# Substitutions in an antibody Fv modelled against a DUF2693 protein

The target is a bacterial DUF2693 domain-containing protein, possibly a single domain of it: MDRNESSRLIEALKNGTVTVTFKKIITDEVRVMPCTLNPVVLEAYDIKSEIKDVNPETDHLAVWALDKEAWRSFRLSTVVGWEVL

The starting antibody Fv, numbered sequentially along each chain, is: VH: QVQLVQSGAEVKKPGSSVKVSCKASGGNFILYSIGWVRQAPGQGLEWVGSVDPLDGFTNYARKFQGRVTITADKSSNIAYMELTSLRFEDTAVYYCARGSYNKDDDDDYNNNIFFDVWGQGTTVTVSS VL: QSALTQPPSASGSPGQSVTISCTGTYNNLGGGELVSWYQQHAGKVPKLMIFEDSKRPSGVPDRFSGSKSGNTASLTVSGLQAEDEADYYCSSYLTAQFSHVFGGGTKLTVL

Predicted structure:
């Protein structure tokens, strides 16, 4: 993804819930992850973890995975699509 | 077989700097992170920071932020940890360790979940 | 102070089972973080014994087992042997911070 699309994804994650689709680097399997960085949703889970500042120029992003109810991370370079829920 | 070989012991004065090297062999250097973990005499393990050699992504424990720099040179398969403004309490064995991931059940690629291969350690002594 | 709390020591006789606890918070252990356990013999480098809460690397005997419930992870060593005498450290990977925290360590003595 280019920097503009990465910034749009990060903004969408901060403002709501997003389904992110990415390929795992080693297995090439596709993961479809419902996830969020929305403060309102995180607060409802009583999450007080310190989150590293999100920068679209770094290839690493940590998100709250709704289907796992846990933090997960992926590389922006492996994303094949995303859509707002 | 993956091996991590570290540079030799160092004796440093307070206020100086130390740079420890960690050479990886027998694996794919850019697929795994390199973490640095220290152990002061008679004390437990303490994470210092980590680097992803693929893109240089670094993370440091808060107590070392501003004093530590961790780098990786993927052309030589060497990672480095530099610690500045040394104090007596920085006396420790410094380990490098390869960060790894679960190949069988990964929801995402994250090469920094656990440390499966450890270097032999480098003793750094801060003494006047 | 360690972010994860372990008992400073544990002991058992040969053939017995010993469980070592590792207690954190929801935000550093109980909220889906992945726990690892490391064994360190005196004067030696640490060795990975358990990853992802309960999984064993190849070559680690099945008498070492890990579990997690709530904010507490546990390492159980069954069929205790003399060579199990070592320091044991838990560690949690904090995905949101891309960082690690270690427990203070437990010295396991085999009587």
């Amino acid at each position: 993804m280019d920097r503009n699309e990465s910034s749009r994804l990060i903004e969408a994650l901060k403002n709501g819930t997003v389904t992110v689709t990415f390929k795992k680097i080693i297995t090439d399997e596709v993961r479809v992850m419902p996830c969020t960085l929305n403060p309102v949703v995180l607060e409802a889970y009583d999450i007080k973890s310190e989150i590293k500042d999100v920068n679209p120029e770094t290839d690493h992003l940590a998100v709250w995975a709704l289907d796992k109810e846990a933090w997960r991370s992926f590389r922006l370079s492996t994303v094949v699509g995303w859509e707002v829920l | 077989q993956v091996q991590l070989v570290q540079s030799g012991a160092e004796v440093k004065k307070p206020g100086s700097s130390v740079k420890v090297s960690c050479k990886a062999s027998g694996g794919n250097f850019i697929l795994y992170s390199i973490g640095w973990v220290r152990q002061a005499p008679g004390q437990g393990l303490e994470w210092v920071g980590s680097v992803d050699p693929l893109d240089g992504f670094t993370n440091y424990a808060r107590k070392f932020q501003g004093r530590v720099t961790i780098t990786a040179d993927k052309s030589s398969n060497i990672a480095y940890m530099e610690l500045t403004s040394l104090r007596f309490e920085d006396t420790a064995v410094y380990y490098c360790a390869r960060g790894s991931y679960n190949k069988d059940d990964d929801d995402d690629y994250n090469n920094n979940i656990f440390f499966d291969v450890w270097g032999q350690g480098t003793t750094v002594t801060v003494s006047s | 102070q360690s972010a994860l709390t372990q008992p400073p020591s544990a002991s058992g006789s040969p053939g017995q089972s010993v469980t070592i606890s590792c207690t954190g918070t929801y935000n550093n252990l109980g909220g889906g973080e992945l726990v690892s356990w490391y064994q360190q013999h005196a004067g030696k480098v640490p060795k990975l014994m358990i990853f992802e809460d309960s999984k064993r690397p190849s070559g680690v005997p099945d008498r070492f087992s890990g579990s997690k419930s709530g904010n507490t992870a546990s390492l159980t060593v069954s069929g205790l042997q003399a060579e199990d005498e070592a320091d044991y450290y838990c560690s949690s990977y904090l995905t949101a911070q891309f960082s690690h925290v270690f427990g203070g360590g437990t010295k396991l003595t085999v009587l």

The site spans target strands bearing His60, Trp71, Arg72 and Arg75, and loops around Ile25 and from Asp46 to Lys52. Heavy-chain CDR-H2 and CDR-H3 and light-chain CDR-L1 and CDR-L3 supply most contacts. All structures and binding effects are computed and await experimental confirmation. Each candidate is compared with the parent, the best design so far.

## Heavy-chain Lys103Glu and light-chain Glu33Asn

Compared with the parent, this pair produces equivalent predicted binding and is not kept. Heavy-chain Lys103 has no steady contact, whereas Glu103 hydrogen-bonds to the target backbone from Lys24 to Thr27. Heavy-chain Asp106 meanwhile loses its backbone bond to target Lys24, perhaps offsetting the gain. Light-chain position 33 only grazes target Trp71 either way.

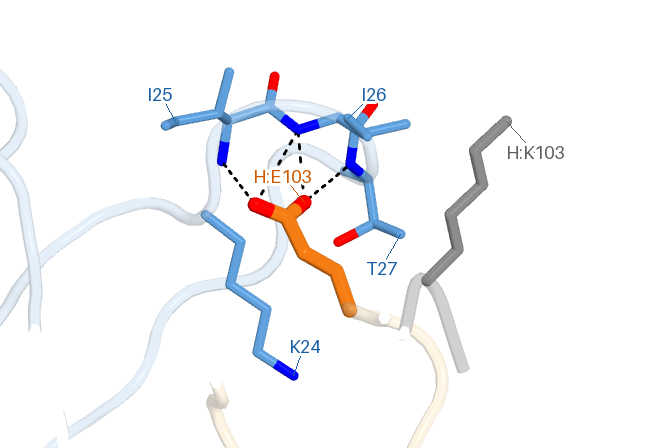
Heavy-chain Lys103Glu beside target Lys24 to Thr27, with the old binder overlaid on the new pose, the old side chain gray, the new orange and target residues blue. The close-ups each come from a single predicted structure, whose polar contacts are dashed; only those that persist from model to model count as bonds in the text.

## Heavy-chain Asp52Arg and light-chain Asn27Leu

Modelling these substitutions suggests much poorer binding, and both are dropped. In CDR-H2, Arg52 replaces a salt bridge to target Arg75 with two neighboring positive charges. In CDR-L1, Leu27 gives up the packing of Asn27 against target Lys48. Repulsion is a plausible cause, although either substitution could contribute.

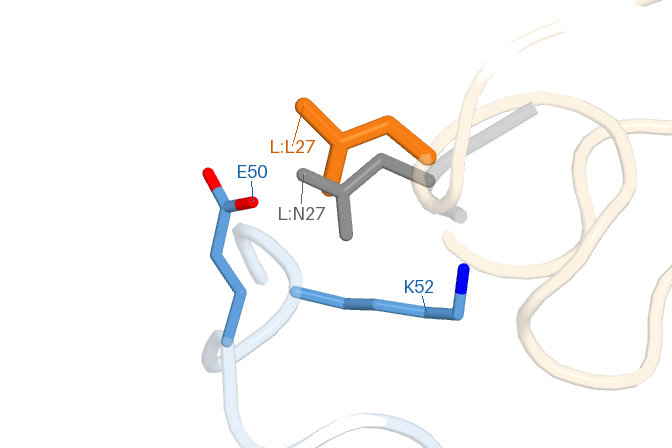
Light-chain Asn27Leu with target Glu50 and Lys52, the old binder overlaid on the new pose.

## Light-chain Gln97Asn

Predicted binding after Gln97Asn is stronger, and this candidate becomes the parent. One methylene shorter, the CDR-L3 amide keeps its hydrogen bond to the backbone of target Glu50 and now rests against Lys52 as well as Glu50. Light-chain Asn27 gains a hydrogen bond to target Ser49, and heavy-chain Asn111 meets target Arg72. The shorter side chain appears to fit this target loop more snugly.

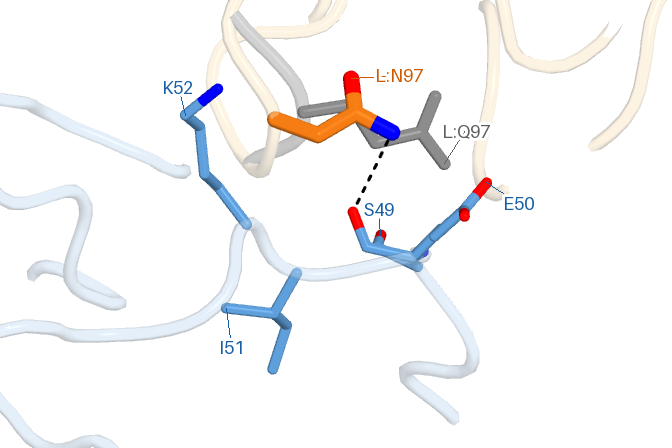
Light-chain Gln97Asn beside target Ser49 to Lys52.

## Light-chain Ala96Tyr

Introducing Ala96Tyr decreases the predicted affinity, so alanine stays. In CDR-L3, Ala96 lies against target Trp71 and forms a backbone-to-backbone hydrogen bond with target Lys52. Tyrosine keeps the Trp71 contact and reaches target Ser49, but that bond disappears, as does the one from light-chain Asn97 to target Glu50. The bulky ring probably disturbs the close approach of the two backbones.

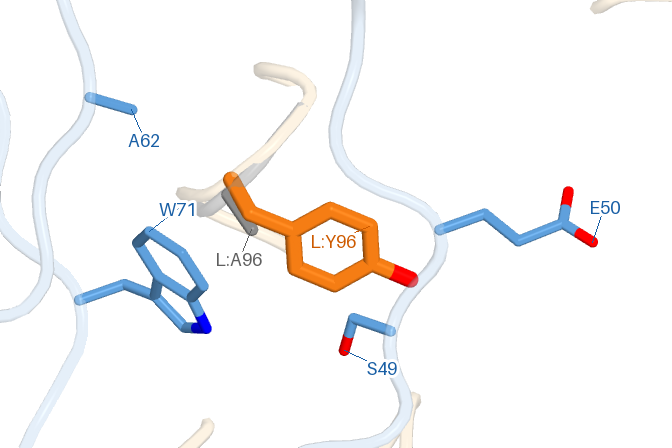
Light-chain Ala96Tyr with target Ser49, Glu50, Ala62 and Trp71.

## Heavy-chain Thr58Val and light-chain Ala96Asp

The model flags a large affinity loss for this pair, which is discarded. Light-chain Asp96 forms a salt bridge with target Lys52, but the backbone bonds to Lys52 from light-chain position 96 and heavy-chain position 58 both vanish. Heavy-chain Phe57 and Asn59 also release that lysine. Whichever substitution is responsible, one new ion pair seems a poor exchange for this network.

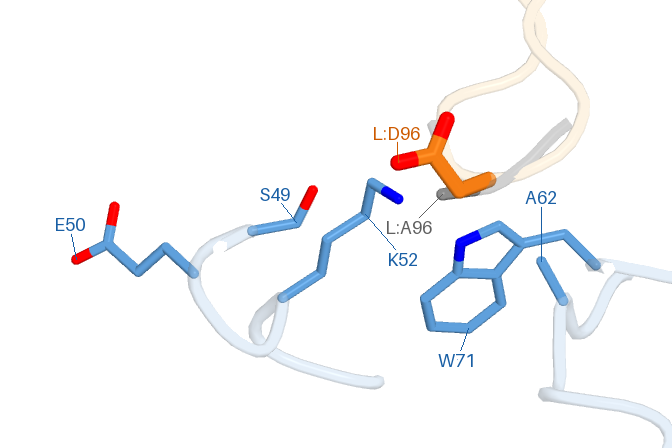
Light-chain Ala96Asp with target Lys52, Trp71 and nearby residues.

## Light-chain Tyr26Trp and Gly31Thr

For this variant, the computed strength of binding persists, and the parent stands. Both original CDR-L1 residues merely brush the target. Trp26 hydrogen-bonds to the backbone of target Tyr45 and leans on Asp46, while Thr31 meets target Trp64. These added contacts bring no evident benefit.

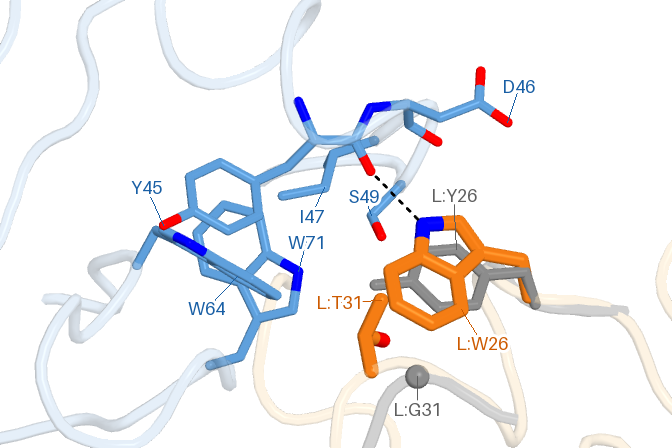
Light-chain Tyr26Trp and Gly31Thr near target Tyr45, Asp46 and Trp64.

## Heavy-chain Asp52Lys and Phe57Gln

Against the parent, these substitutions produce far looser predicted binding and are rejected. Heavy-chain Lys52 touches target His60 but cannot replace the aspartate's salt bridge to target Arg75. Heavy-chain Gln57 hydrogen-bonds to that histidine, yet loses the ring's contacts with target Lys52 and Thr58. Both charge reversal and lost packing may matter.

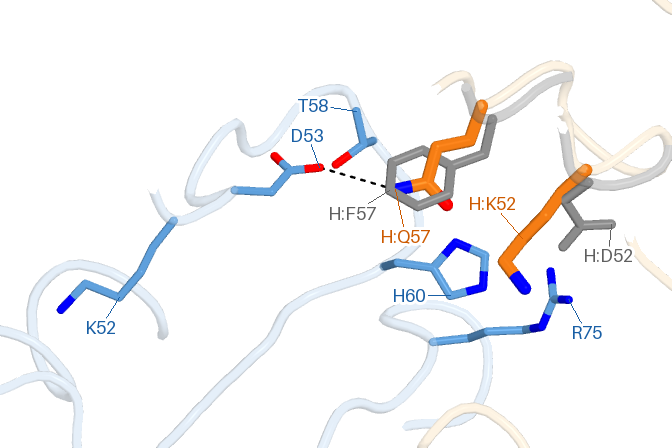
Heavy-chain Asp52Lys and Phe57Gln with target Lys52, Thr58, His60 and Arg75.

## Heavy-chain Asn59Thr and Asp108Leu

Evaluating this pair suggests poorer binding, so neither is kept. In CDR-H2, Thr59 still touches target Lys52 but lacks the hydrogen bond of Asn59, and neighboring heavy-chain Thr58 loses its backbone bond too. In CDR-H3, the marginal contacts of Asp108 give way to a leucine with no steady partner. A looser hold on the lysine is one explanation; removing an acid near a basic surface is another.

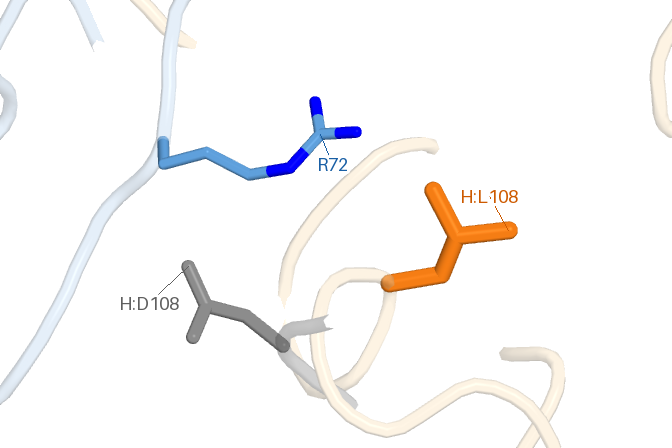
Heavy-chain Asp108Leu with target Arg72, the old binder overlaid on the new pose.

## Light-chain Tyr26Phe

Predicted binding after Tyr26Phe is about the same, and tyrosine is retained. Either ring only skims target Tyr45, Asp46 and Trp64, so the hydroxyl appears dispensable in this parent.

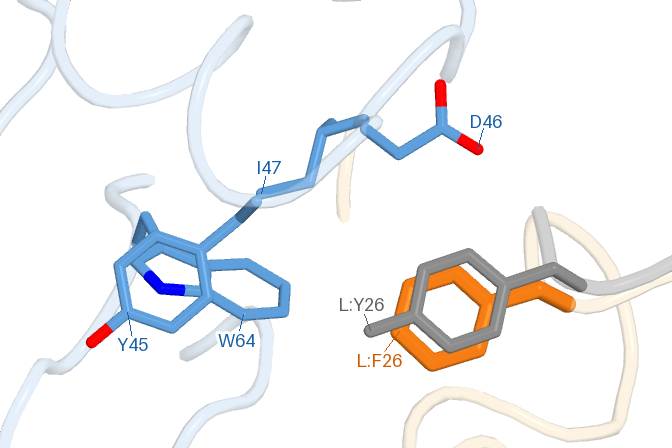
Light-chain Tyr26Phe near target Tyr45, Asp46, Ile47 and Trp64.

## Heavy-chain Phe57Ser

Introducing Phe57Ser sharply decreases the predicted affinity, and the parent is unchanged. The phenyl ring covers target Lys52, Thr58 and His60, whereas serine scarcely reaches the last two. Heavy-chain Asp55 also loses its hydrogen bond to target His60. This lone substitution isolates the position's importance: the ring probably supplies packing and steadies its CDR-H2 neighbors.

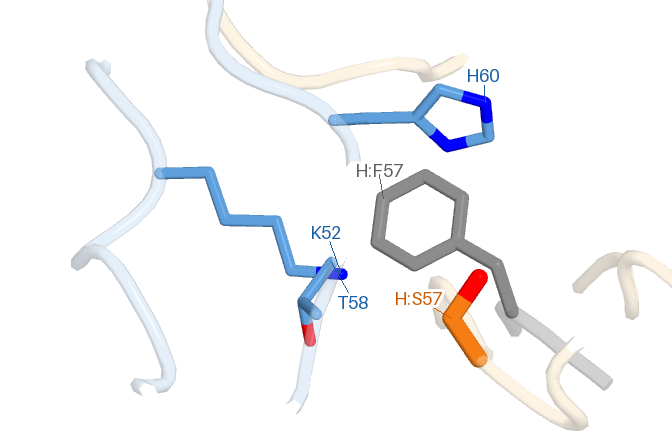
Heavy-chain Phe57Ser with target Lys52, Thr58 and His60.

## Heavy-chain Leu54Gln and light-chain Asn27Asp

The model flags little change in affinity for this pair, which is not adopted. Heavy-chain Gln54 hydrogen-bonds to target Arg75, which leucine hardly touches. Light-chain Asp27 preserves the asparagine's hydrogen bonds to target Lys48 and Ser49 but loses contact with Ile47. The similar shapes of aspartate and asparagine may explain the tolerance.

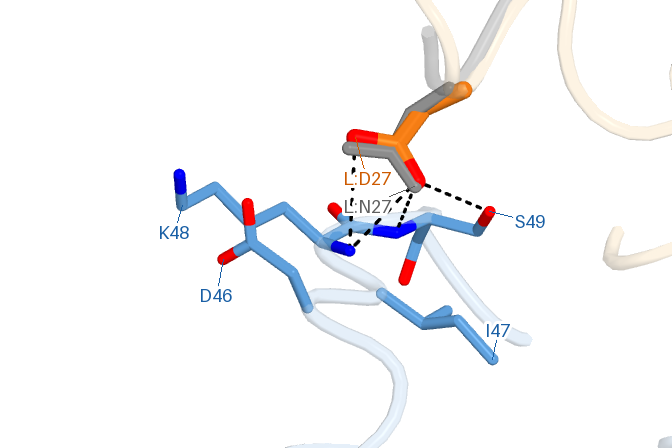
Light-chain Asn27Asp beside target Asp46 to Ser49.

## Light-chain Phe98Gln

For the Phe98Gln variant, the computed strength of binding shrinks greatly, so phenylalanine stays. This CDR-L3 ring nestles among target Lys52, His60, Leu61, Ala62 and Ser73; glutamine makes only glancing contact with His60 and Ala62. Light-chain Ala96 also loses its backbone bond to target Lys52. A flexible, polar side chain apparently cannot fill this space or brace the loop.

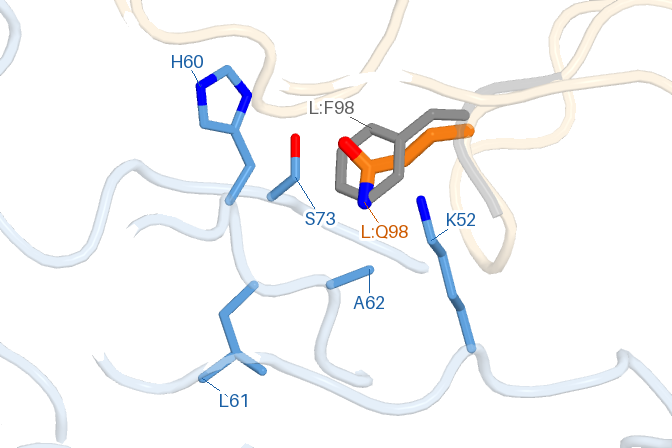
Light-chain Phe98Gln among target Lys52, His60, Leu61, Ala62 and Ser73.

## Heavy-chain Phe57His and Asn110Asp

Relative to the parent, this pair produces much looser predicted binding and is set aside. Heavy-chain His57 still lies on target Thr58 and His60 but misses Lys52, which also loses its bond to the backbone of heavy-chain Thr58. Heavy-chain position 110 remains at the fringe of target Ser73. The smaller, more polar ring is the likelier cause, though its effect is not isolated.

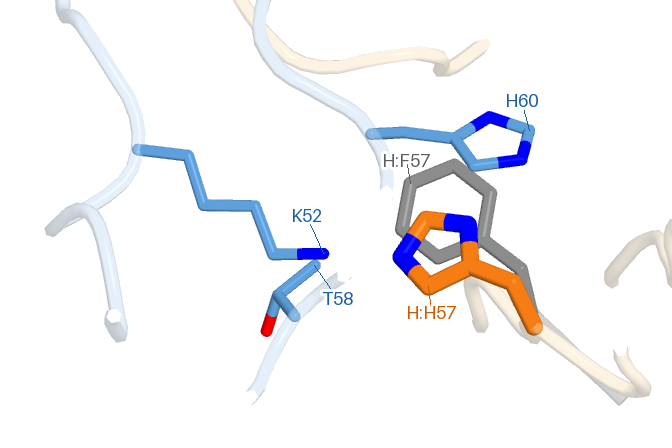
Heavy-chain Phe57His with target Lys52, Thr58 and His60.

## Light-chain Gly31Asn and Thr95Val

Modelling these substitutions suggests better binding, and both pass into the new parent. In CDR-L1, Asn31 rests on target Trp64, which glycine hardly reaches, and light-chain Tyr26 gains a hydrogen bond to the backbone of target Tyr45. In CDR-L3, Val95 keeps the threonine's contacts with target Trp71 and Arg72, with a methyl replacing the hydroxyl. That less polar surface may suit the indole ring. Neither substitution can be credited alone, and Thr31 also reached Trp64 in an earlier pair without a net gain.

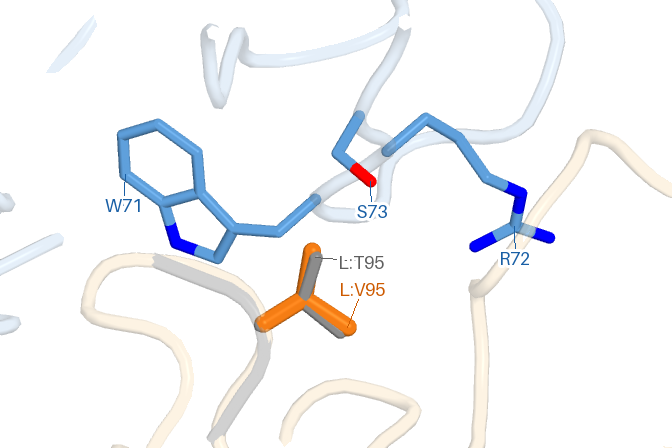
Light-chain Thr95Val with target Trp71, Arg72 and Ser73.

## Heavy-chain Leu31Tyr

Predicted binding after Leu31Tyr is essentially the same, and leucine is kept. This CDR-H1 leucine only grazes target Ile26, and tyrosine finds no steady contact, so little seems to be at stake here.

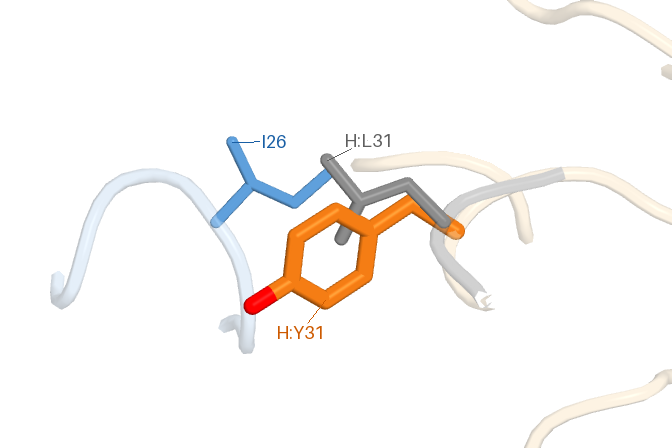
Heavy-chain Leu31Tyr with target Ile26.

## The final design

The best design carries light-chain Gly31Asn, Thr95Val and Gln97Asn. It is predicted to bind far better than the starting Fv, with a confidently modelled interface.

Its sequence is: VH: QVQLVQSGAEVKKPGSSVKVSCKASGGNFILYSIGWVRQAPGQGLEWVGSVDPLDGFTNYARKFQGRVTITADKSSNIAYMELTSLRFEDTAVYYCARGSYNKDDDDDYNNNIFFDVWGQGTTVTVSS VL: QSALTQPPSASGSPGQSVTISCTGTYNNLGNGELVSWYQQHAGKVPKLMIFEDSKRPSGVPDRFSGSKSGNTASLTVSGLQAEDEADYYCSSYLVANFSHVFGGGTKLTVL

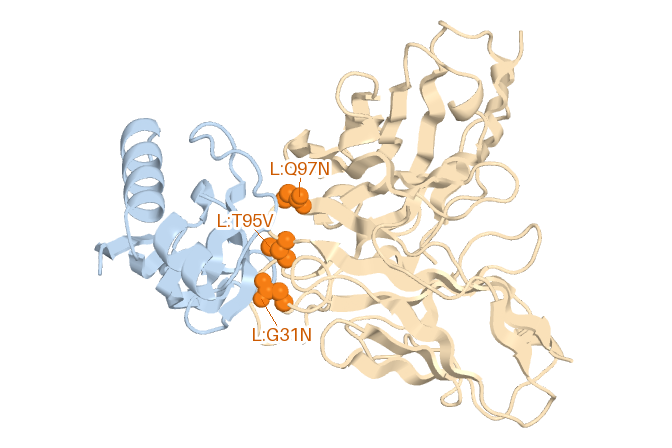
The final complex, with the target pale blue, the binder pale orange and side chains that differ from the start as orange spheres.

## What the target asks of a binder

The predictions favor phenylalanine at heavy-chain 57 and light-chain 98, both packed against target Lys52 and His60. They also favor a hydrogen-bond network along the target's Glu50 to Lys52 loop, supplied by a small alanine at light-chain 96, a short amide at light-chain 97, and heavy-chain Thr58 and Asn59. Light-chain Val95 and Asn31 are favored as a pair, against target Trp71 and Trp64 respectively.

Acidic side chains complement the target's arginines in the final model: heavy-chain Asp52 and Asp55 meet Arg75, while heavy-chain Asp107 and Asp108 meet Arg72. Peripheral positions such as light-chain 26 and heavy-chain 31 tolerate the changes tried.

The predictions argue against smaller, polar replacements for either phenylalanine and against bulk at light-chain 96. Positive charge at heavy-chain 52 also looks unfavorable, though it appears only in paired substitutions. New contacts are not expected to help when they cost the existing bonds to target Lys52.